# Side-chain edits in a minibinder against glutathione-specific gamma-glutamylcyclotransferase

The target is glutathione-specific gamma-glutamylcyclotransferase from Gammaproteobacteria.

Target sequence: MRNDLWLFGYGSLIWKADFPFVERMKAYILGWSRRFYQGSTDHRGVPNKPGRVVTLTKALNSQCWGLAYKLPAGTVEQTLHSLDYRERGGYQRLEIDLFLDTNECVRGLTYFADEANANFLGAEETSNIANQIINSRGPSGDNIEYVLRLEKALEALSVQDTHVRDIANAVRYLKS

Starting binder sequence: DIEVKRLSDEVVEFIVRVKKASEARELKERLLKELKDILERPLGITYFKEGNTVIARIEFKLR

In silico complex, binder last:
């Protein structure tokens, strides 16, 4: 039984927290960047025509802003089972320090996909990522909706992320 | 000092400006105790930092 589990969201968990939490605030992690380097074959794309969604990549001297959620002690295992299922497309658990906007530092958990993941697509030119995004859709909706939702969610947190902004601008340009 | 918003037939939100998150946690417990006839249980606290101030949105389920 865990009394204190913190979860860090940097992608869809920022706007779609389908789990109970007792506290939520802006937080950052160190040494990682949010990047549209992961393929989506089951949410924002299909097999053979994957979408692009975010994962974390190691980045010296970088920080990545998102949301930290403190989970209720009695629901930790149920929530982790649900998240493991939601992220079964190859995302794995990562234990990491969360620097909370309330000036606390806590040990937490997040999910990421590295280069060993079968759906990892890796780095690409912004224009190529944007072209892939505008042409992909899956059971969770159009890939462009994911990008614009993430941009809006980060803006609501007053988080400046040039990678997300550049991709969102490129997709808007391609759809104009 | 404390703003109150009814989010639905079942949810109310108290919005307060504090210096530390601990002050919001203390207020949550006090509200639950003092308004026990109206408030069923806490649903969570969302924090936003604004300069040197923390804005806390404390949500409860109504009875």
């Amino acid at each position: 039984m865990r009394n204190d589990l913190w979860l860090f969201g940097y992608g869809s968990l920022i706007w779609k927290a389908d789990f109970p939490f007792v506290e939520r605030m802006k937080a950052y992690i160190l040494g990682w960047s949010r990047r549209f380097y992961q393929g989506s074959t089951d949410h924002r794309g299909v097999p053979n025509k994957p979408g692009r969604v975010v994962t974390l990549t190691k980045a010296l001297n970088s920080q990545c802003w998102g949301l930290a959620y403190k989970l209720p002690a009695g629901t930790v295992e149920q929530t982790l089972h649900s998240l493991d299922y939601r992220e079964r497309g190859g995302y794995q658990r990562l234990e990491i320090d969360l620097f909370l906007d309330t000036n606390e530092c806590v040990r937490g958990l997040t999910y990421f996909a590295d280069e060993a993941n079968a759906n990892f697509l890796g780095a690409e030119e912004t224009s190529n990522i944007a072209n892939q995004i505008i042409n992909s859709r899956g059971p969770s909706g159009d890939n462009i909706e994911y990008v614009l939702r993430l941009e809006k969610a980060l803006e609501a947190l007053s988080v400046q992320d040039t990678h997300v902004r550049d991709i969102a601008n490129a997709v808007r340009y391609l759809k104009s | 000092d404390i703003e109150v918003k009814r989010l639905s037939d079942e949810v109310v939100e108290f919005i307060v400006r504090v210096k530390k998150a601990s002050e919001a946690r203390e207020l949550k417990e006090r509200l639950l105790k003092e308004l026990k006839d109206i408030l069923e249980r806490p649903l969570g606290i969302t924090y936003f930092k604004e300069g040197n101030t923390v804005i806390a949105r404390i949500e409860f389920k109504l009875r």

All structures here are computed, and each outcome is a prediction from the modelled interface rather than a measurement.

1. R25S with I45M is predicted to weaken binding greatly relative to the starting design, which is the reference until a mutant improves on it. In the reference, R25 on binder helix 1 forms salt bridges with target E23 and E104, while I45 on binder strand 3 makes backbone hydrogen bonds with target V22 and R24. The mutant cannot be placed reliably on the target. Methionine can make the same backbone bonds, so the lost charge is the likelier cause, although neither edit is isolated.

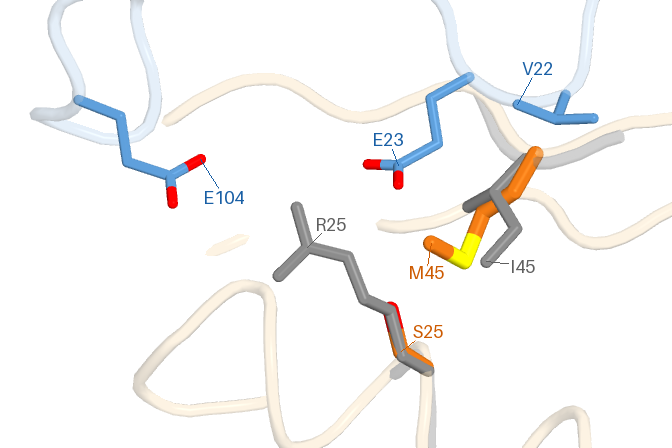
R25S and I45M, overlaid on the reference pose, with old side chains in gray, new ones in orange and target V22, E23 and E104 in blue. Each close-up shows one of several predicted models, with close polar atoms joined by dashes; the text goes by what most predictions agree on, which may be fewer bonds.

2. A21Q and Y47N together are predicted to weaken binding severely. Binder A21, on helix 1, rests against target T102. Binder Y47, on strand 3, lies against target E23, M25 and T102, hydrogen-bonds to E23 and pairs with the backbone of R24. No dependable bound arrangement emerges for the mutant. Asparagine may be too small and polar to replace the ring, or glutamine may crowd the space that alanine fits.

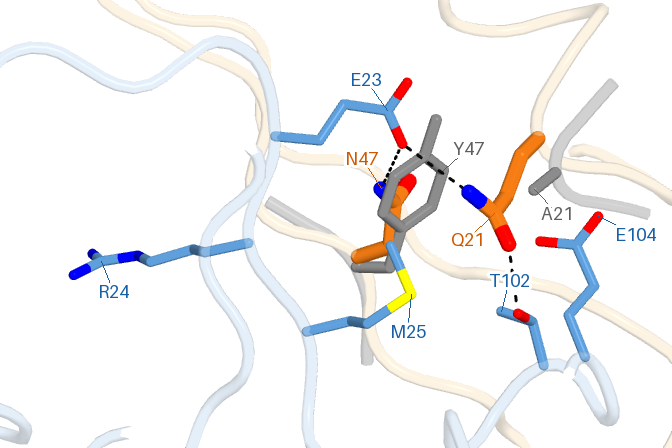
Y47N and A21Q with target E23, R24, M25, T102 and E104.

3. T46E with K49R, both on binder strand 3, is predicted to strengthen binding, and this mutant becomes the reference. The hydrogen bond from threonine to target R24 gives way to a salt bridge from glutamate. Arginine, like the lysine before it, lies against target D101, but hydrogen-bonds to that residue's backbone instead of to target N103. The new charge pair, the new backbone bond or both could supply the gain.

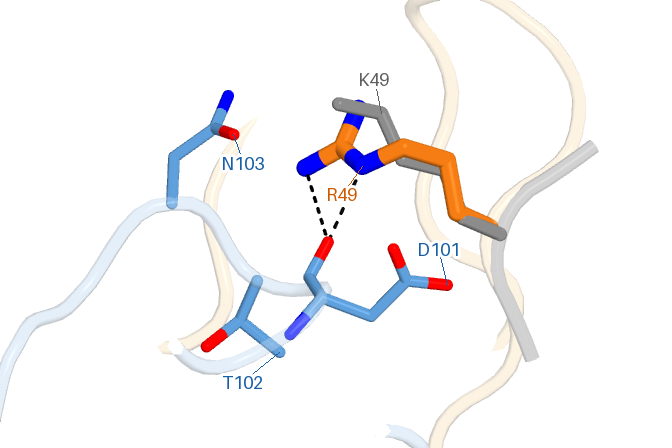
K49R beside target D101, T102 and N103.

4. Combining R25H and R49H is predicted to weaken binding sharply. The two binder arginines normally hold target E23 and E104 from the helix and target D101 from the strand; without them, the binder's position is uncertain. Histidine is shorter and mostly uncharged, which probably suits these acidic partners poorly.

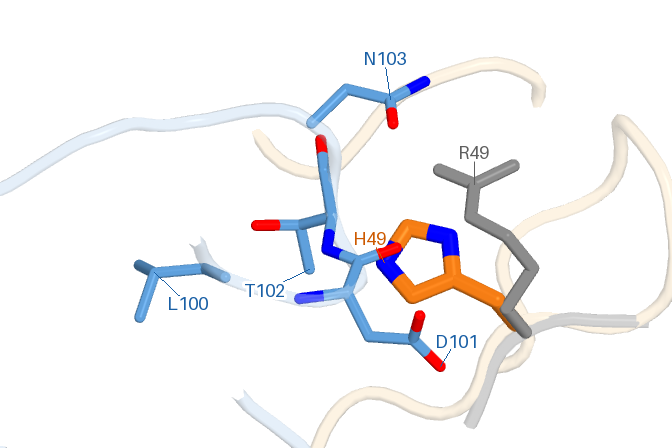
R49H, overlaid on the reference pose, near target L100, D101, T102 and N103.

5. The pair L31I and R49K is predicted to weaken binding. Binder position 31, on helix 1, makes no lasting contact with either side chain. Lysine at 49 stays against target D101 but trades the bond to its backbone for the earlier one to target N103. This hints that arginine is preferable, though an effect of β-branched isoleucine on the helix cannot be excluded.

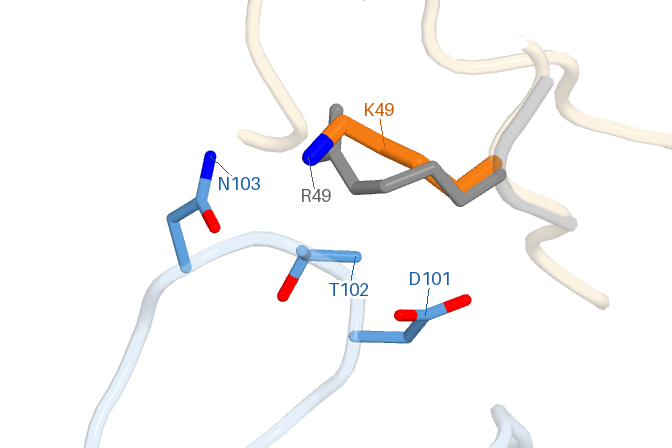
R49K with target D101, T102 and N103.

6. For E46Q with R49L, the prediction is much weaker binding. Glutamine lacks the charge that pairs with target R24, and the leucine side chain cannot hydrogen-bond to the backbone of target D101. Either loss could matter, but the mutant has no trustworthy docked structure in which to check.

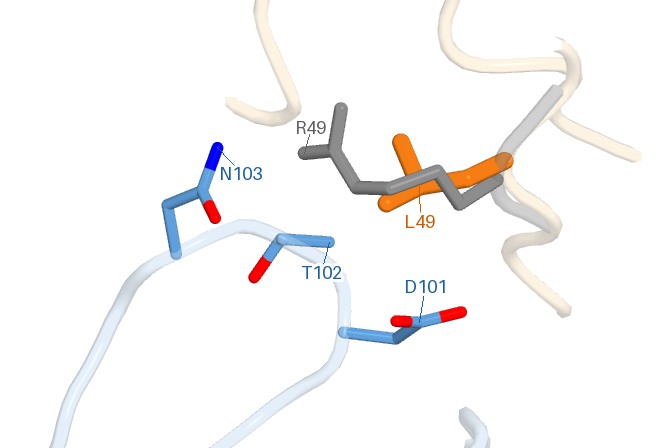
R49L next to target D101, T102 and N103.

7. K33R and V54L are predicted to strengthen binding, and both pass into the reference. Binder position 33, on helix 1, has no persistent contact before or after. On binder strand 4, V54 only grazes target T102, whereas the longer leucine settles against it. Better nonpolar packing on this target loop is the natural explanation, although R33 may contribute indirectly.

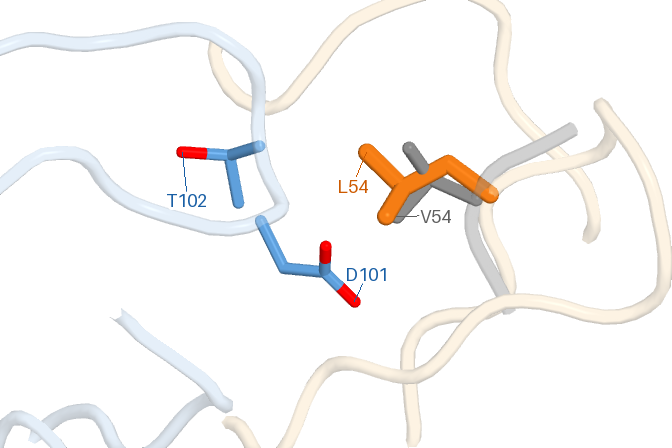
V54L near target D101 and T102.

8. E3S with A21P is predicted to weaken binding. Binder position 3, on strand 1, has no stable target contact in either form, and proline keeps alanine's contact with target T102. The losses lie elsewhere: binder R25 gives up its salt bridge to target E104, and binder Y47 its hydrogen bond to target E23. Proline restricts the backbone and may shift helix 1 enough to disturb both.

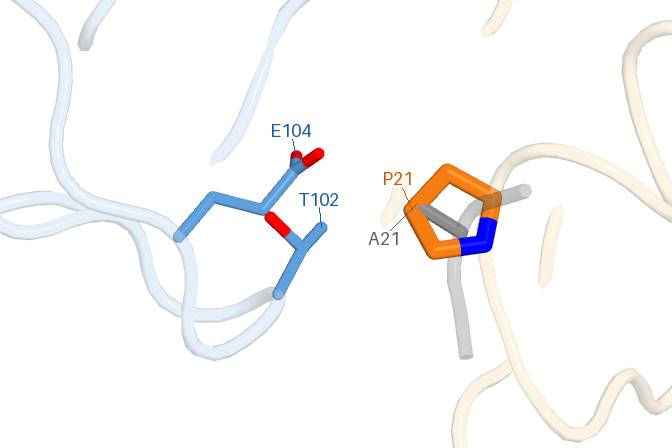
A21P with target T102 and E104.

9. Introducing L43Y and I45L into binder strand 3 is predicted to weaken binding substantially. Tyrosine at 43, like leucine, merely brushes target F21 and V22. Binder L45 keeps the backbone pairing and now presses on target E23, as does binder R25, while binder Y47 loses both its packing and its hydrogen bond there. The rearrangement around E23 may be costly, but the two edits cannot be separated.

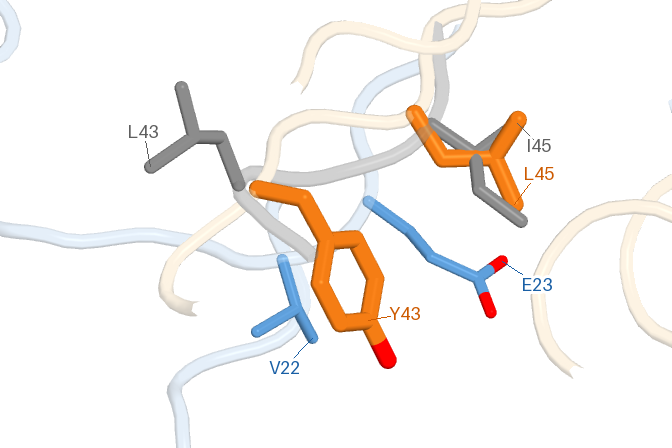
I45L and L43Y beside target V22 and E23.

10. Far weaker binding is predicted for a mutant carrying R25K and L54V. Lysine retains the salt bridge to target E23 but not to E104, and valine no longer holds contact with target T102. Arginine's broad guanidinium group seems better able to span both carboxylates, and leucine to reach the loop, so even conservative exchanges can remove contacts.

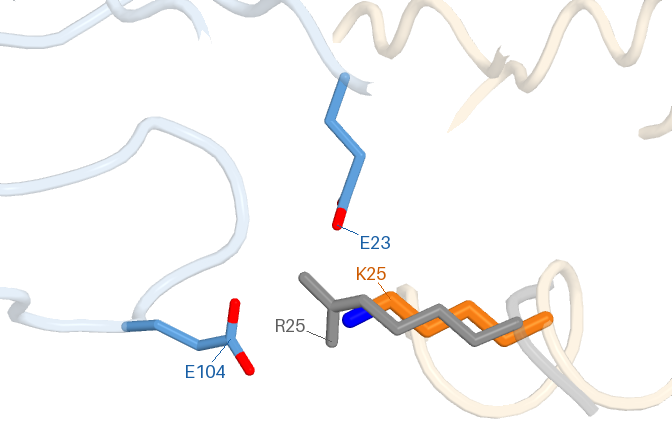
R25K with target E23 and E104.

11. Y47H with R49T is predicted to weaken binding greatly. Histidine preserves the types of contact made by tyrosine, and binder R25 gains packing against target E23. Threonine hydrogen-bonds to target D101 but loses arginine's packing there. Smaller side chains may bury less surface, though the contacts alone hardly explain so large a drop.

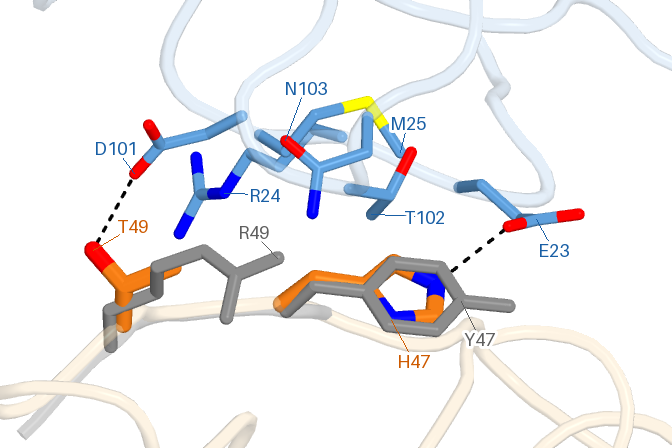
Y47H and R49T among target E23, R24, M25, D101, T102 and N103.

12. L43Q and Y47I are predicted to weaken binding by a wide margin. Binder Q43 skims only target F21. Binder I47 keeps the backbone bond to target R24 and the packing on M25 and T102, but loses all contact with E23, against which binder R25 now packs. A branched aliphatic side chain probably covers this patch less well than a flat ring.

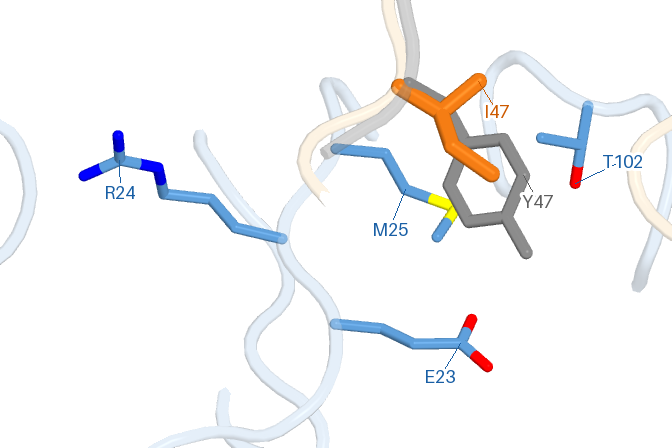
Y47I with target E23, R24, M25 and T102.

13. With R25L and I45Y, predicted binding weakens drastically. The model finds no convincing placement for this binder. Leucine cannot form the salt bridges to target E23 and E104, consistent with the other mutants that replace binder R25. The bulky tyrosine might also disturb backbone pairing with target V22 and R24.

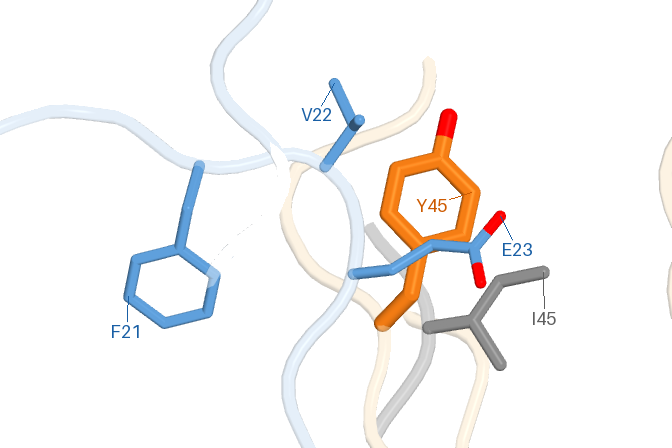
I45Y, overlaid on the reference pose, near target F21, V22 and E23.

14. L43W plus R49Y is predicted to weaken binding severely. In the reference, binder L43 is marginal to the interface, while binder R49 engages target D101. The mutant's bound geometry is unresolved, so it is only an inference that a rigid ring cannot reproduce arginine's approach to the loop, or that tryptophan is too large.

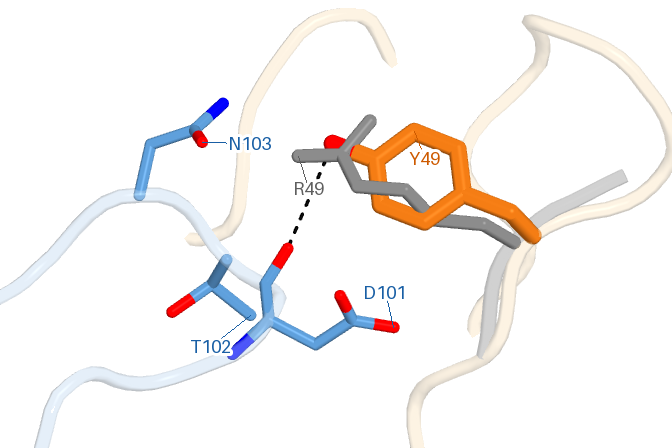
R49Y beside target D101, T102 and N103.

15. G44Y with L54S gives much weaker predicted binding. On binder strand 3, tyrosine packs against target F21 and V22, which glycine scarcely reaches, but serine loses leucine's contact with target T102. The added packing may fail to repay that loss, or replacing glycine may itself strain the backbone.

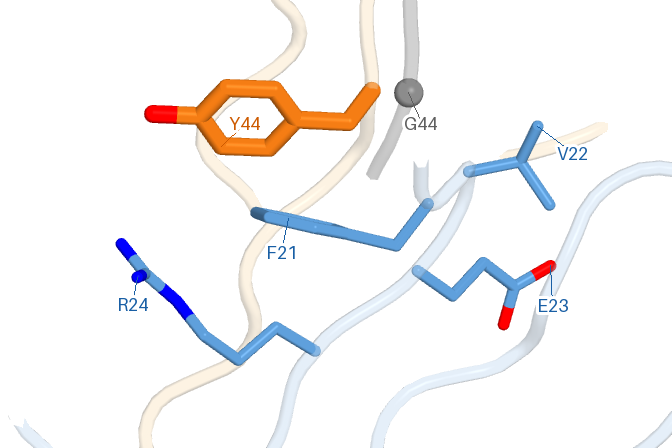
G44Y with target F21, V22, E23 and R24.

16. I45L and Y47L are predicted to weaken binding. Like isoleucine, leucine at binder position 47 retains target R24, M25 and T102 but loses E23. Binder L45 and R25 now pack against E23, and binder R49 loses its packing on target D101. A ring at 47 again appears preferable. The drop is milder than in mutant 9, which shares I45L, suggesting that L43Y contributes there.

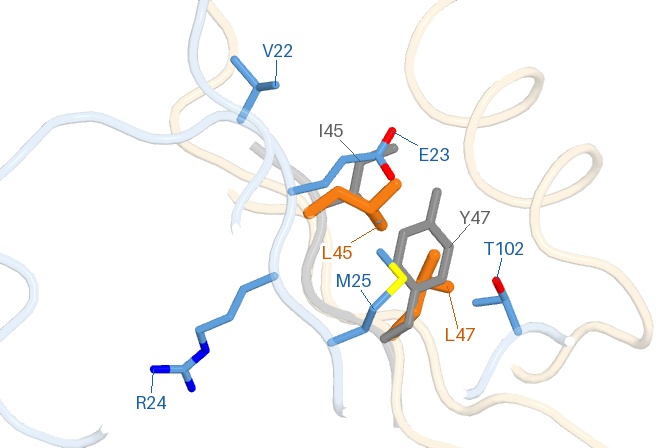
Y47L and I45L near target V22, E23, R24, M25 and T102.

17. Y47R combined with R49K is predicted to weaken binding greatly. Binder R47 gains a salt bridge to target E23 but leaves T102, and binder K49 touches target D101 without the hydrogen bond. Binder L43 picks up packing on target D18 and F21 and a backbone bond to F21. Meanwhile binder A21 loses target T102, and binder R25 loses both salt bridges. The new arginine may compete with R25 for E23 and displace the helix.

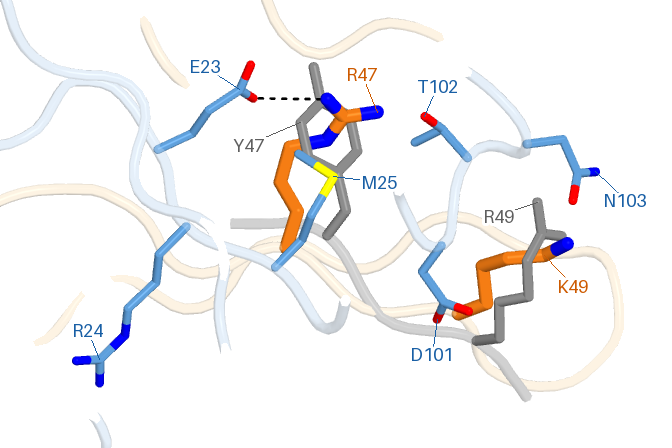
Y47R and R49K with target E23, R24, M25, D101, T102 and N103.

18. E46D with Y47F is predicted to strengthen binding, making this mutant the reference. Aspartate keeps the salt bridge to target R24 with a shorter, less flexible side chain. Phenylalanine retains the packing on target E23, M25 and T102 and the backbone bond to R24, while binder R25 adds packing on E23. Tyrosine's hydrogen bond to E23 therefore appears dispensable, although the gain cannot be assigned to either edit alone.

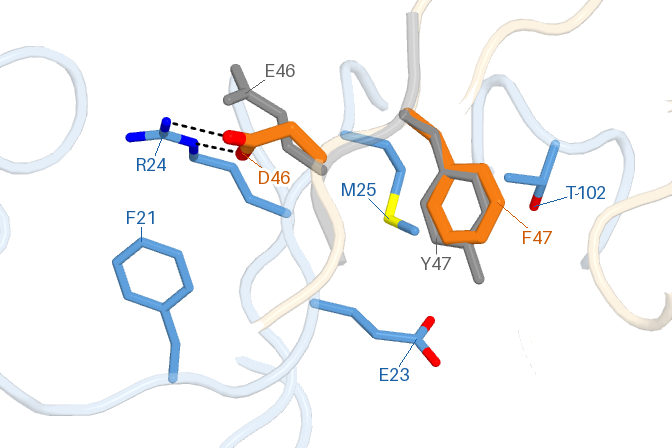
Y47F and E46D beside target F21, E23, R24, M25 and T102.

Mutant 18 is the best design overall. It differs from the start by K33R, T46D, Y47F, K49R and V54L, has a confidently modelled interface, and is predicted to bind far more strongly.

Final binder sequence: DIEVKRLSDEVVEFIVRVKKASEARELKERLLRELKDILERPLGIDFFREGNTLIARIEFKLR

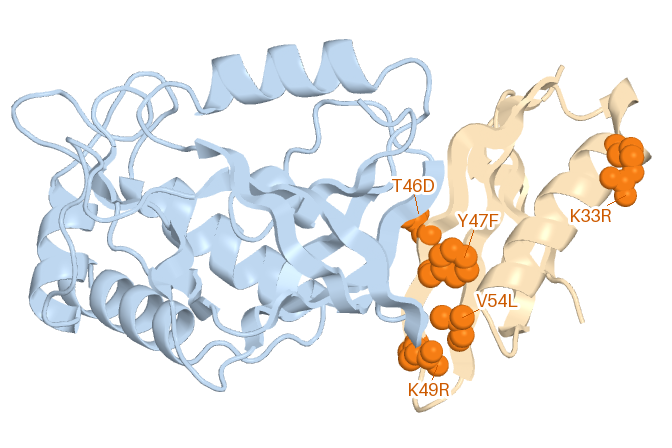
The whole final complex, with the target in pale blue, the binder in pale orange and side chains that differ from the start as orange spheres.

Against this target, the predictions favor a binder strand whose positions 45 and 47 pair with the backbone of target V22 and R24. Along that strand, they favor an acidic residue at 46 for target R24, a six-membered aromatic ring at 47 across target E23, M25 and T102, and arginine at 49 for the backbone of target D101. Binder R25 should bridge target E23 and E104, with a small alanine at 21 and a leucine at 54 packing against target T102.

Because the edits come in pairs, the liabilities of individual residues are less certain. The predictions nevertheless argue against replacing R25 or R49, putting aliphatic, small polar or positive side chains at 47, shortening L54, placing proline or glutamine at 21, or adding bulky rings at binder positions 43 to 45.